The target is phosphopantetheine adenylyltransferase from Eubacteriales: MNSGGLEDIKRMVFPGTFDPFTSGHLDVVERALPLCDQLYVAVFDNANKRPAADRASRLAWIRKALLAYPAVQVLSFDGLLVDFCHRNGVTAIVRGLRSAAQFEEEQTMAEINRRIGGGIETVFLPSLPDKRHLSSSAVRELLRLGGDITGMVPTVIEPDLVEHYGKRATE

The starting design is an 83-residue minibinder: GKITLELVEKKFRELFPGADVLKGKERVIAFNINFELSVIPRKETKVNFLNSVKQRQKSKTVKNEKELDETLEFIKKEVEKLQ

Co-folded model of the target and the binder:
């Protein structure tokens, strides 16, 4: 018998701007993967801010960083996250948390998504102690200042990020 | 027949010449063709293909190169419909 249990797998989504993808984000991915059979890593643009890097670049870096994780599928989306979730059978949203202040804002979005998504829940993964300082904005700022980002981003994309965000790229 | 990472990479470059292709240790992916393809050659080879326009993923398990070819030809036709 062909064992195509096609519709019974657990799917989660990890949404973010990822400008850029960091080792903190990689930690979230690695800790989410045991909780599901498929993880979507989904790039979107923040309506209130323009990202520093274009979407195509951010997607390329994430694909490189996550190539080693067969259960990961990378994409971008527009519109409501919960509509993507319904279309693809996603039952949970994964978010990383670095601080208590971030949690308050994230709790508001989780409630909105639960209500408009008909019960889609958000799972929060608090940053490990050695990962709390790893934010996209910290990475961008260090690169603008010519600082060392070793260990703050997946090694495989470090050269791409230096090229894109570094002192020479910012003119 | 045996489906290897090298075989998948070759087929991706032949069937999807406009795609970007990355070969990893456990899978080969192809993208920038309005689809995101991921082929994981294991005991039972998994083919994941995400239509980037419709934002809908489908998966198929293939046992041999013939089934892989049939699946990739189907995907090629779907890619052509989006062009």
């Amino acid at each position: 018998m062909n064992s195509g249990g096609l519709e019974d797998i657990k799917r989660m989504v990890f949404p973010g701007t990822f400008d850029p993808f960091t080792s903190g984000h990689l930690d979230v991915v690695e800790r989410a993967l045991p909780l599901c059979d498929q993880l979507y890593v989904a790039v979107f643009d923040n309506a209130n801010k323009r990202p520093a890097a274009d979407r195509a670049s951010r997607l390329a870096w994430i694909r490189k960083a996550l190539l080693a994780y067969p259960a990961v599928q990378v994409l971008s989306f527009d519109g409501l996250l919960v509509d993507f979730c319904h279309r693809n059978g996603v039952t949970a949203i994964v978010r990383g948390l670095r601080s208590a202040a971030q949690f308050e804002e994230e709790q508001t979005m989780a409630e909105i998504n639960r209500r408009i998504g008909g019960g889609i829940e958000t799972v929060f993964l608090p940053s490990l102690p050695d990962k709390r300082h790893l934010s996209s904005s910290a990475v961008r700022e260090l690169l603008r200042l010519g600082g060392d980002i070793t260990g703050m981003v997946p090694t495989v994309i470090e050269p791409d990020l230096v090229e894109h965000y570094g002192k020479r790229a910012t003119e | 027949g045996k489906i290897t990472l090298e075989l998948v990479e070759k087929k991706f470059r032949e069937l999807f010449p406009g795609a970007d292709v990355l070969k990893g240790k456990e899978r080969v992916i192809a993208f920038n063709i309005n689809f995101e393809l991921s082929v994981i050659p294991r005991k039972e080879t998994k083919v994941n293909f995400l239509n980037s326009v419709k934002q809908r993923q489908k998966s198929k398990t293939v046992k041999n190169e013939k089934e892989l070819d049939e699946t990739l030809e189907f995907i090629k036709k779907e890619v052509e419909k989006l062009q």

The site spans a target helix carrying R63 and K64, a loop with L67 and P70, and strands bearing Q38, Y40 and Q73 to L75. It continues over the target's F77 to another helix with F84, R87 and N88. Every structure and outcome here comes from computation, not from an assay.

Each mutant alters the binder and is made from, and compared with, the running best, initially the starting design.

## Mutant 1

Binder E36, in strand 3, forms a salt bridge with target R63 and a backbone hydrogen bond to target Q73. Is E36->R predicted to give a stronger binder?

No, a far weaker one is predicted, with no reliable placement on the target. The mutation probably turns attraction to R63 into repulsion between two arginines.

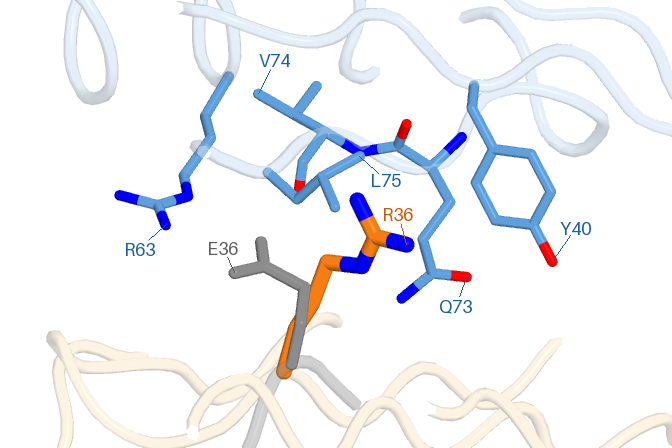
E36->R overlaid on the earlier pose, with the old side chain gray, the new one orange and target residues, including R63 and Q73, blue. The close-ups each come from a single predicted structure, whose polar contacts are dashed; the text goes by what most predictions agree on, which may be fewer bonds.

## Mutant 2

Binder Q55, in strand 5, lies against target F77 and F84 and hydrogen-bonds to the backbone of target S76. Does Q55->M hurt predicted binding?

No, it helps in the model, and M55 joins the running best. The S76 bond goes, but the aromatic contacts and a backbone hydrogen bond to target N88 remain. Binder E36 gains a hydrogen bond to target Q73, and binder K54 a backbone one to target R87. Flexible, nonpolar methionine probably suits the phenylalanine rings better than a polar amide does.

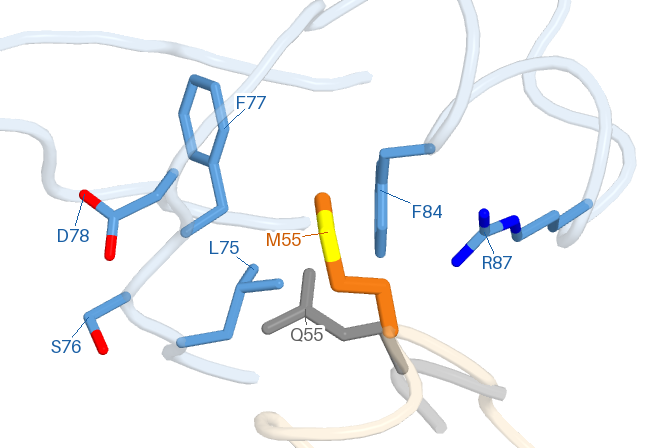
Q55->M beside target S76, F77 and F84.

## Mutant 3

Besides its salt bridge with target R63, binder E36 now hydrogen-bonds to target Q73 and the backbone of V74. Would you expect E36->G to improve, impair or maintain binding?

It likely impairs it severely, and no dependable complex emerges. Glycine has no side chain to make these bonds and may also loosen the strand. Together with E36->R, this suggests that the glutamate itself is valuable.

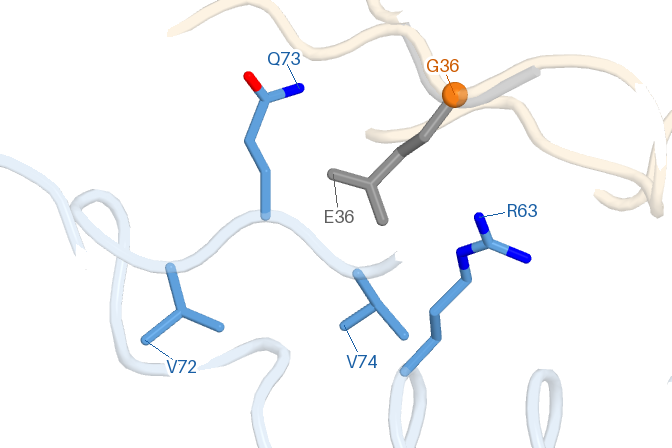
E36->G overlaid on the earlier pose, near target R63, Q73 and V74.

## Mutant 4

Binder K23, in strand 1, only grazes target L67, while the binder's loop residue S52 brushes target L75 and S76. Is K23->I + S52->A harmful or helpful?

Very harmful, the prediction suggests, leaving the binder's position uncertain. Such faint contacts do not explain the drop, and this mutant cannot separate the two mutations.

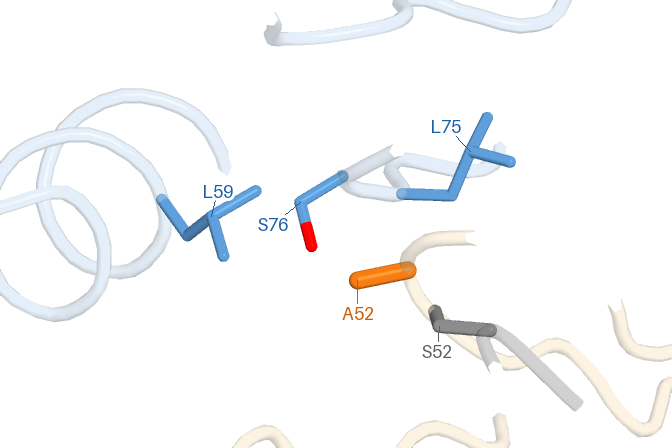
S52->A overlaid on the earlier pose, near target L75 and S76.

## Mutant 5

Binder N48, in strand 4, makes a backbone hydrogen bond to target Q73. Is the N48->I mutant a stronger binder in the model?

No, it is predicted to be much weaker and has no convincing docked position. Isoleucine removes a polar amide, but a backbone bond need not depend on the side chain, so the cause is unclear.

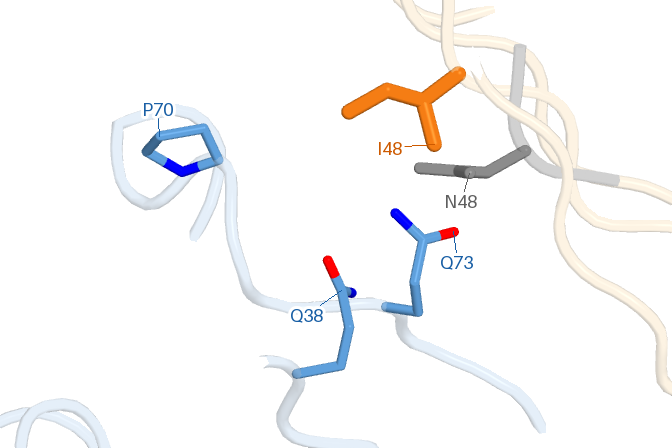
N48->I with target Q38, P70 and Q73.

## Mutant 6

Binder S52 makes only glancing contact with target L75 and S76. Does S52->A alone hurt modelled binding?

Yes, it hurts predicted binding badly, and the complex is uncertain. Removing this hydroxyl is enough to upset the current design without K23->I, though the contacts do not show why.

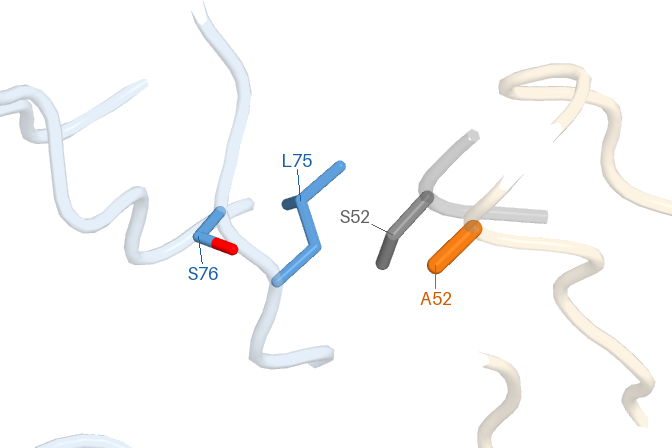
S52->A beside target L75 and S76.

## Mutant 7

Binder L22, in strand 1, rests on target K64 and L67; binder F31, in strand 2, on target A60 and R63; and binder M55 on target F77 and F84. Should L22->Y + F31->L + M55->L improve, impair or maintain predicted binding?

It likely impairs it greatly, with no trustworthy arrangement found. Tyrosine adds bulk, position 31 loses its ring and position 55 becomes branched. Any of these could spoil the fit.

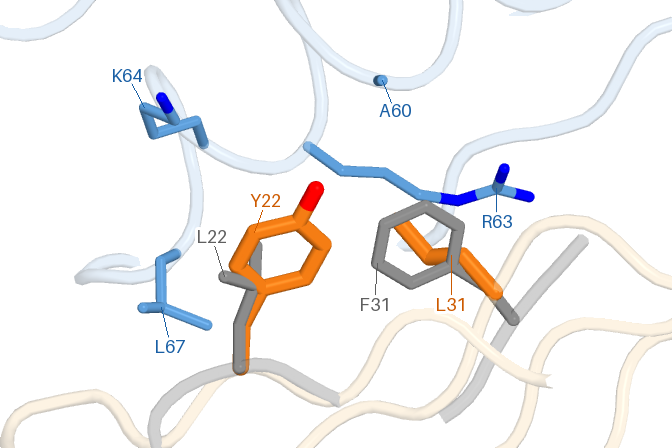
L22->Y + F31->L overlaid on the earlier pose, near target A60, R63, K64 and L67.

## Mutant 8

The binder's loop residue G24 skims target L67, its strand 4 residue L50 sits against target Y40, Q73 and L75, and its strand 5 residue R56 lies near the like-charged target R87. Is G24->S + L50->Q + R56->Q harmful or helpful?

Apparently very harmful, and the model cannot place the binder reliably. Making L50 polar may cost more than easing the charge repulsion gains, though no mutation is isolated.

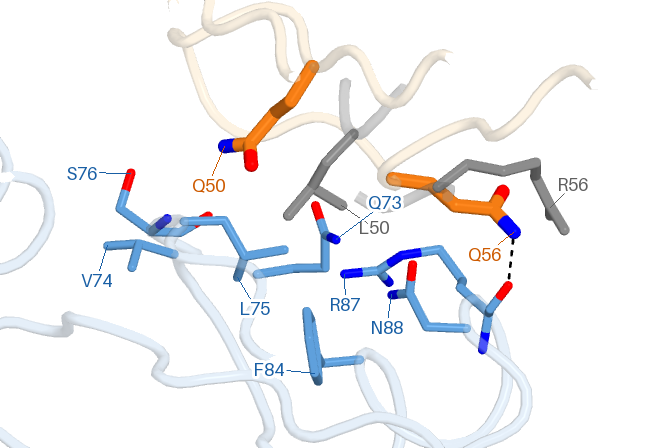
L50->Q + R56->Q with target Q73, L75 and R87.

## Mutant 9

Binder F31 covers target A60 and R63, and its strand neighbour N32 just reaches R63. Is F31->D + N32->G expected to make a stronger binder?

No, predicted binding is far weaker, with no settled pose. Aspartate might pair with R63, but it gives up the ring's broad packing surface, and glycine may destabilize the strand.

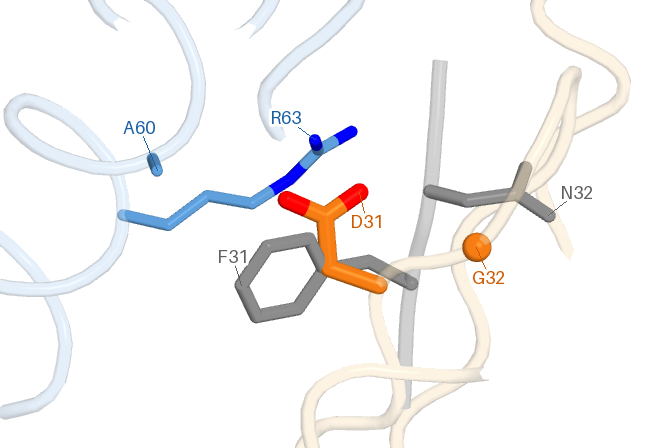
F31->D + N32->G overlaid on the earlier pose, near target A60 and R63.

## Mutant 10

Binder N48 has its backbone bond to target Q73, and binder S52 lightly touches target L75 and S76. Does combining N48->I + S52->A hurt predicted binding?

Yes, computed binding suffers greatly, and the interface is unresolved. Each mutation is damaging alone in this running best, and neither rescues the other.

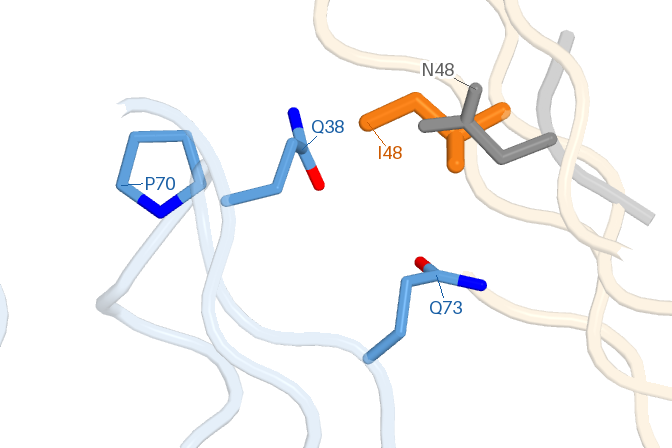
N48->I near target Q38, P70 and Q73.

## Mutant 11

Binder L22 leans on target K64 and L67, and binder L50 on target Y40, Q73 and L75. Would you estimate that L22->W + L50->R improves, impairs or maintains binding?

It likely impairs it sharply, and no credible complex is predicted. Tryptophan may be too large beside the helix, or arginine may bring charge onto a partly nonpolar surface.

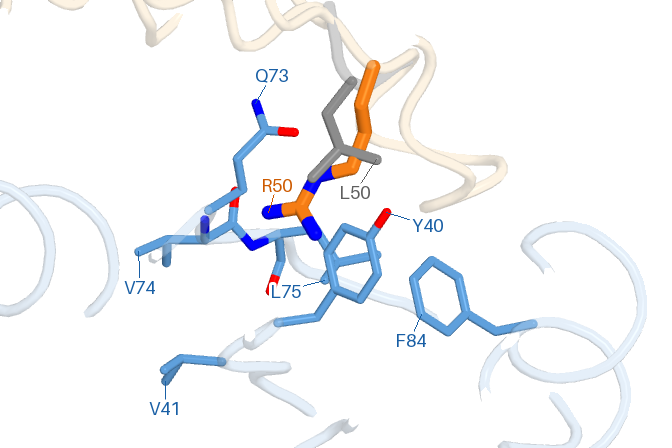
L50->R overlaid on the earlier pose, near target Y40, Q73 and L75.

## Mutant 12

Binder I40, in strand 3, contacts target P70, while binder R56 sits close to target R87. Is I40->E + R56->Q harmful or helpful?

Very harmful, according to the model, which finds no secure placement. A carboxylate is plausibly a poor partner for proline's nonpolar ring. However, R56->Q also appears in mutant 8 and could contribute to both results.

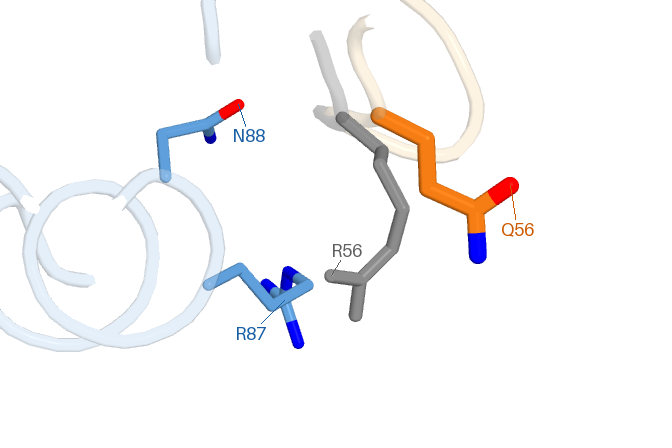
R56->Q beside target R87 and N88.

## Mutant 13

Binder G24 hardly reaches target L67, binder S52 grazes target L75 and S76, and binder R56 neighbours target R87. Is G24->Y + S52->Y + R56->W predicted to bind more strongly?

No, it is predicted to bind far more weakly, in no well-defined position. The large rings may crowd the interface, or the loop may need glycine's flexibility.

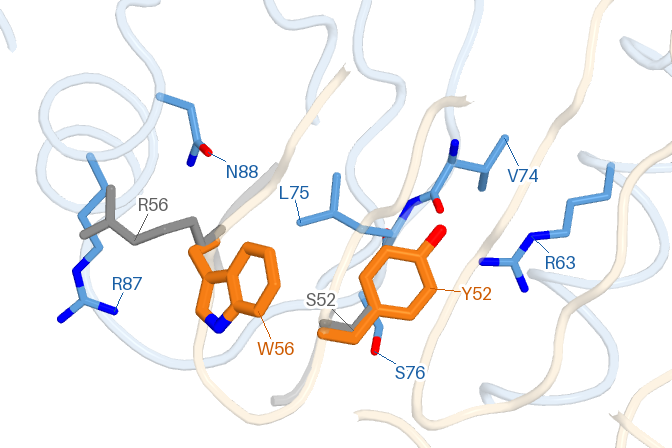
S52->Y + R56->W overlaid on the earlier pose, near target L75, S76 and R87.

## Mutant 14

Binder I29, in strand 2, presses against target R63 and L67, and binder M55 against target F77 and F84. Does I29->Y + M55->D hurt computed binding?

Yes, predicted binding falls steeply, and the docking is unreliable. Aspartate would put a charge against the phenylalanines, and tyrosine may not fit isoleucine's space. Either could be responsible.

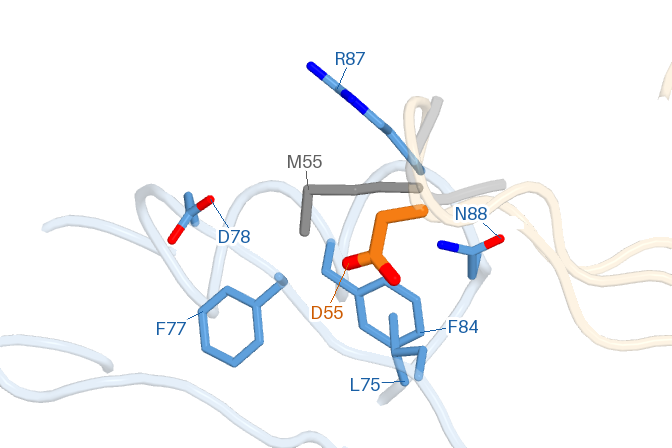
M55->D overlaid on the earlier pose, near target F77, D78 and F84.

## Mutant 15

Binder S52 skims target L75 and S76, and K54, in the same binder loop, has a backbone hydrogen bond to target R87. Would you expect S52->A + K54->E to improve, impair or maintain binding?

It likely improves it, and both mutations enter the running best. A52 packs against L75, and E54 keeps the backbone bond. Binder Q57 loses hydrogen bonds to target Y40 and Q73 but gains packing against target N88, while binder K58 meets target M1.

Since S52->A alone fares badly, K54->E makes the difference, by itself or in partnership with alanine. A negative charge probably suits the surroundings of R87 better, although no salt bridge appears.

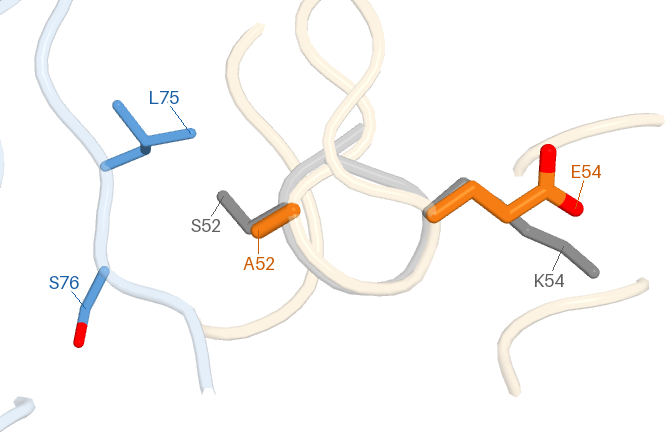
S52->A + K54->E with target L75 and S76.

## Mutant 16

Binder E6, in helix 1, and P41, in strand 3, have no steady contact with the target, while binder N48 makes a backbone bond to target Q73. Is E6->K + P41->V + N48->I harmful or helpful?

Helpful, by the prediction, and all three are carried forward. I48 now packs against Q73. Binder E36 trades its Q73 hydrogen bond for packing against target V74, and binder Q57 trades its packing against target N88 for hydrogen bonds to target Q38 and Y40.

N48->I fared badly earlier, so its effect seems to depend on context. Valine may regularize strand 3 where proline disrupted it, but E6->K or the inherited A52 and E54 could also matter.

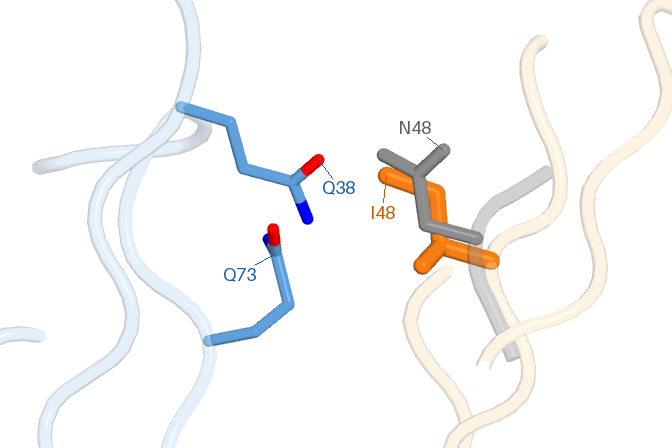
N48->I beside target Q38 and Q73.

## Mutant 17

Binder Q57, in strand 5, hydrogen-bonds to target Q38 and Y40, rests on Y40, and makes backbone hydrogen bonds with target G4 and N88. Is the Q57->Y mutant modelled as a stronger binder?

No, it is predicted to be far weaker. Tyrosine packs against Q38 and Y40 and keeps the Q38 bond, but loses those to Y40, G4 and N88. Binder I33, E36 and L50 also lose packing against target R55, V74 and Y40, respectively. The bulky ring probably shifts the binder out of its close fit.

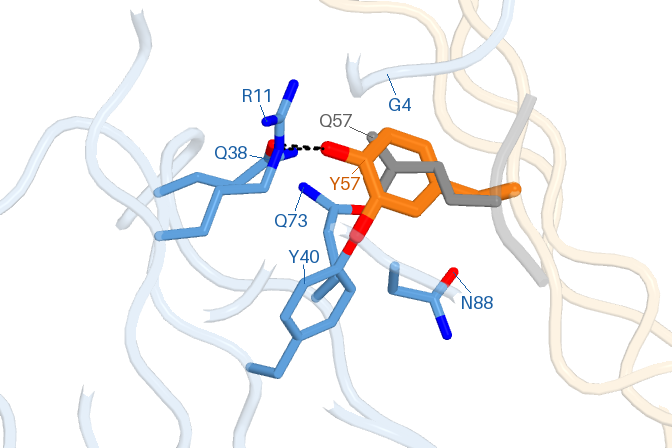
Q57->Y among target G4, Q38, Y40 and N88.

## What the target wants

The best design overall is mutant 16, predicted to bind far better than the start. It carries E6->K + P41->V + N48->I + S52->A + K54->E + Q55->M.

Its sequence is: GKITLKLVEKKFRELFPGADVLKGKERVIAFNINFELSVIVRKETKVIFLNAVEMRQKSKTVKNEKELDETLEFIKKEVEKLQ

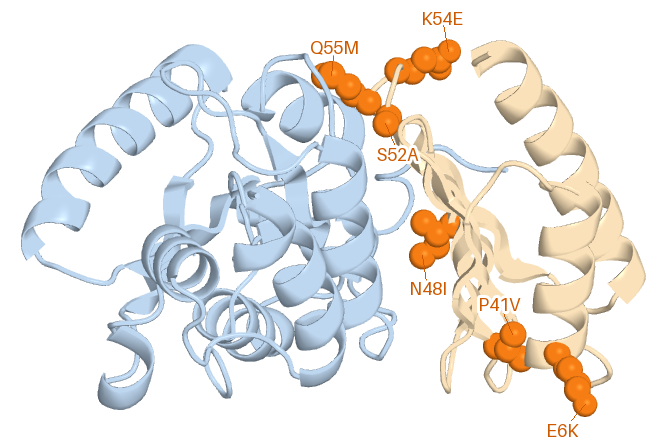
The final complex, with the target pale blue, the binder pale orange and side chains that differ from the start as orange spheres.

Single mutations give the clearest guidance. The predictions favor glutamate at binder position 36 to pair with target R63, methionine at 55 against target F77 and F84, and a slim, hydrogen-bonding glutamine at 57 beside target Q38 and Y40.

Combined mutations suggest keeping the binder's nonpolar L22, I29 and F31 along target A60 to L67, its I40 on target P70, and its L50 on target Y40 and L75. Binder R27 hydrogen-bonds to the target backbone at L66, L67, Y69 and V72, though no mutant tests it. The predictions also favor an acidic binder residue 54 near target R87, but accept binder A52 and I48 only alongside certain other changes.

They disfavor removing or reversing the charge at binder position 36 and placing a bulky ring at 57. Less certainly, they disfavor adding large aromatics elsewhere at the interface or putting polar and charged groups on its nonpolar contacts.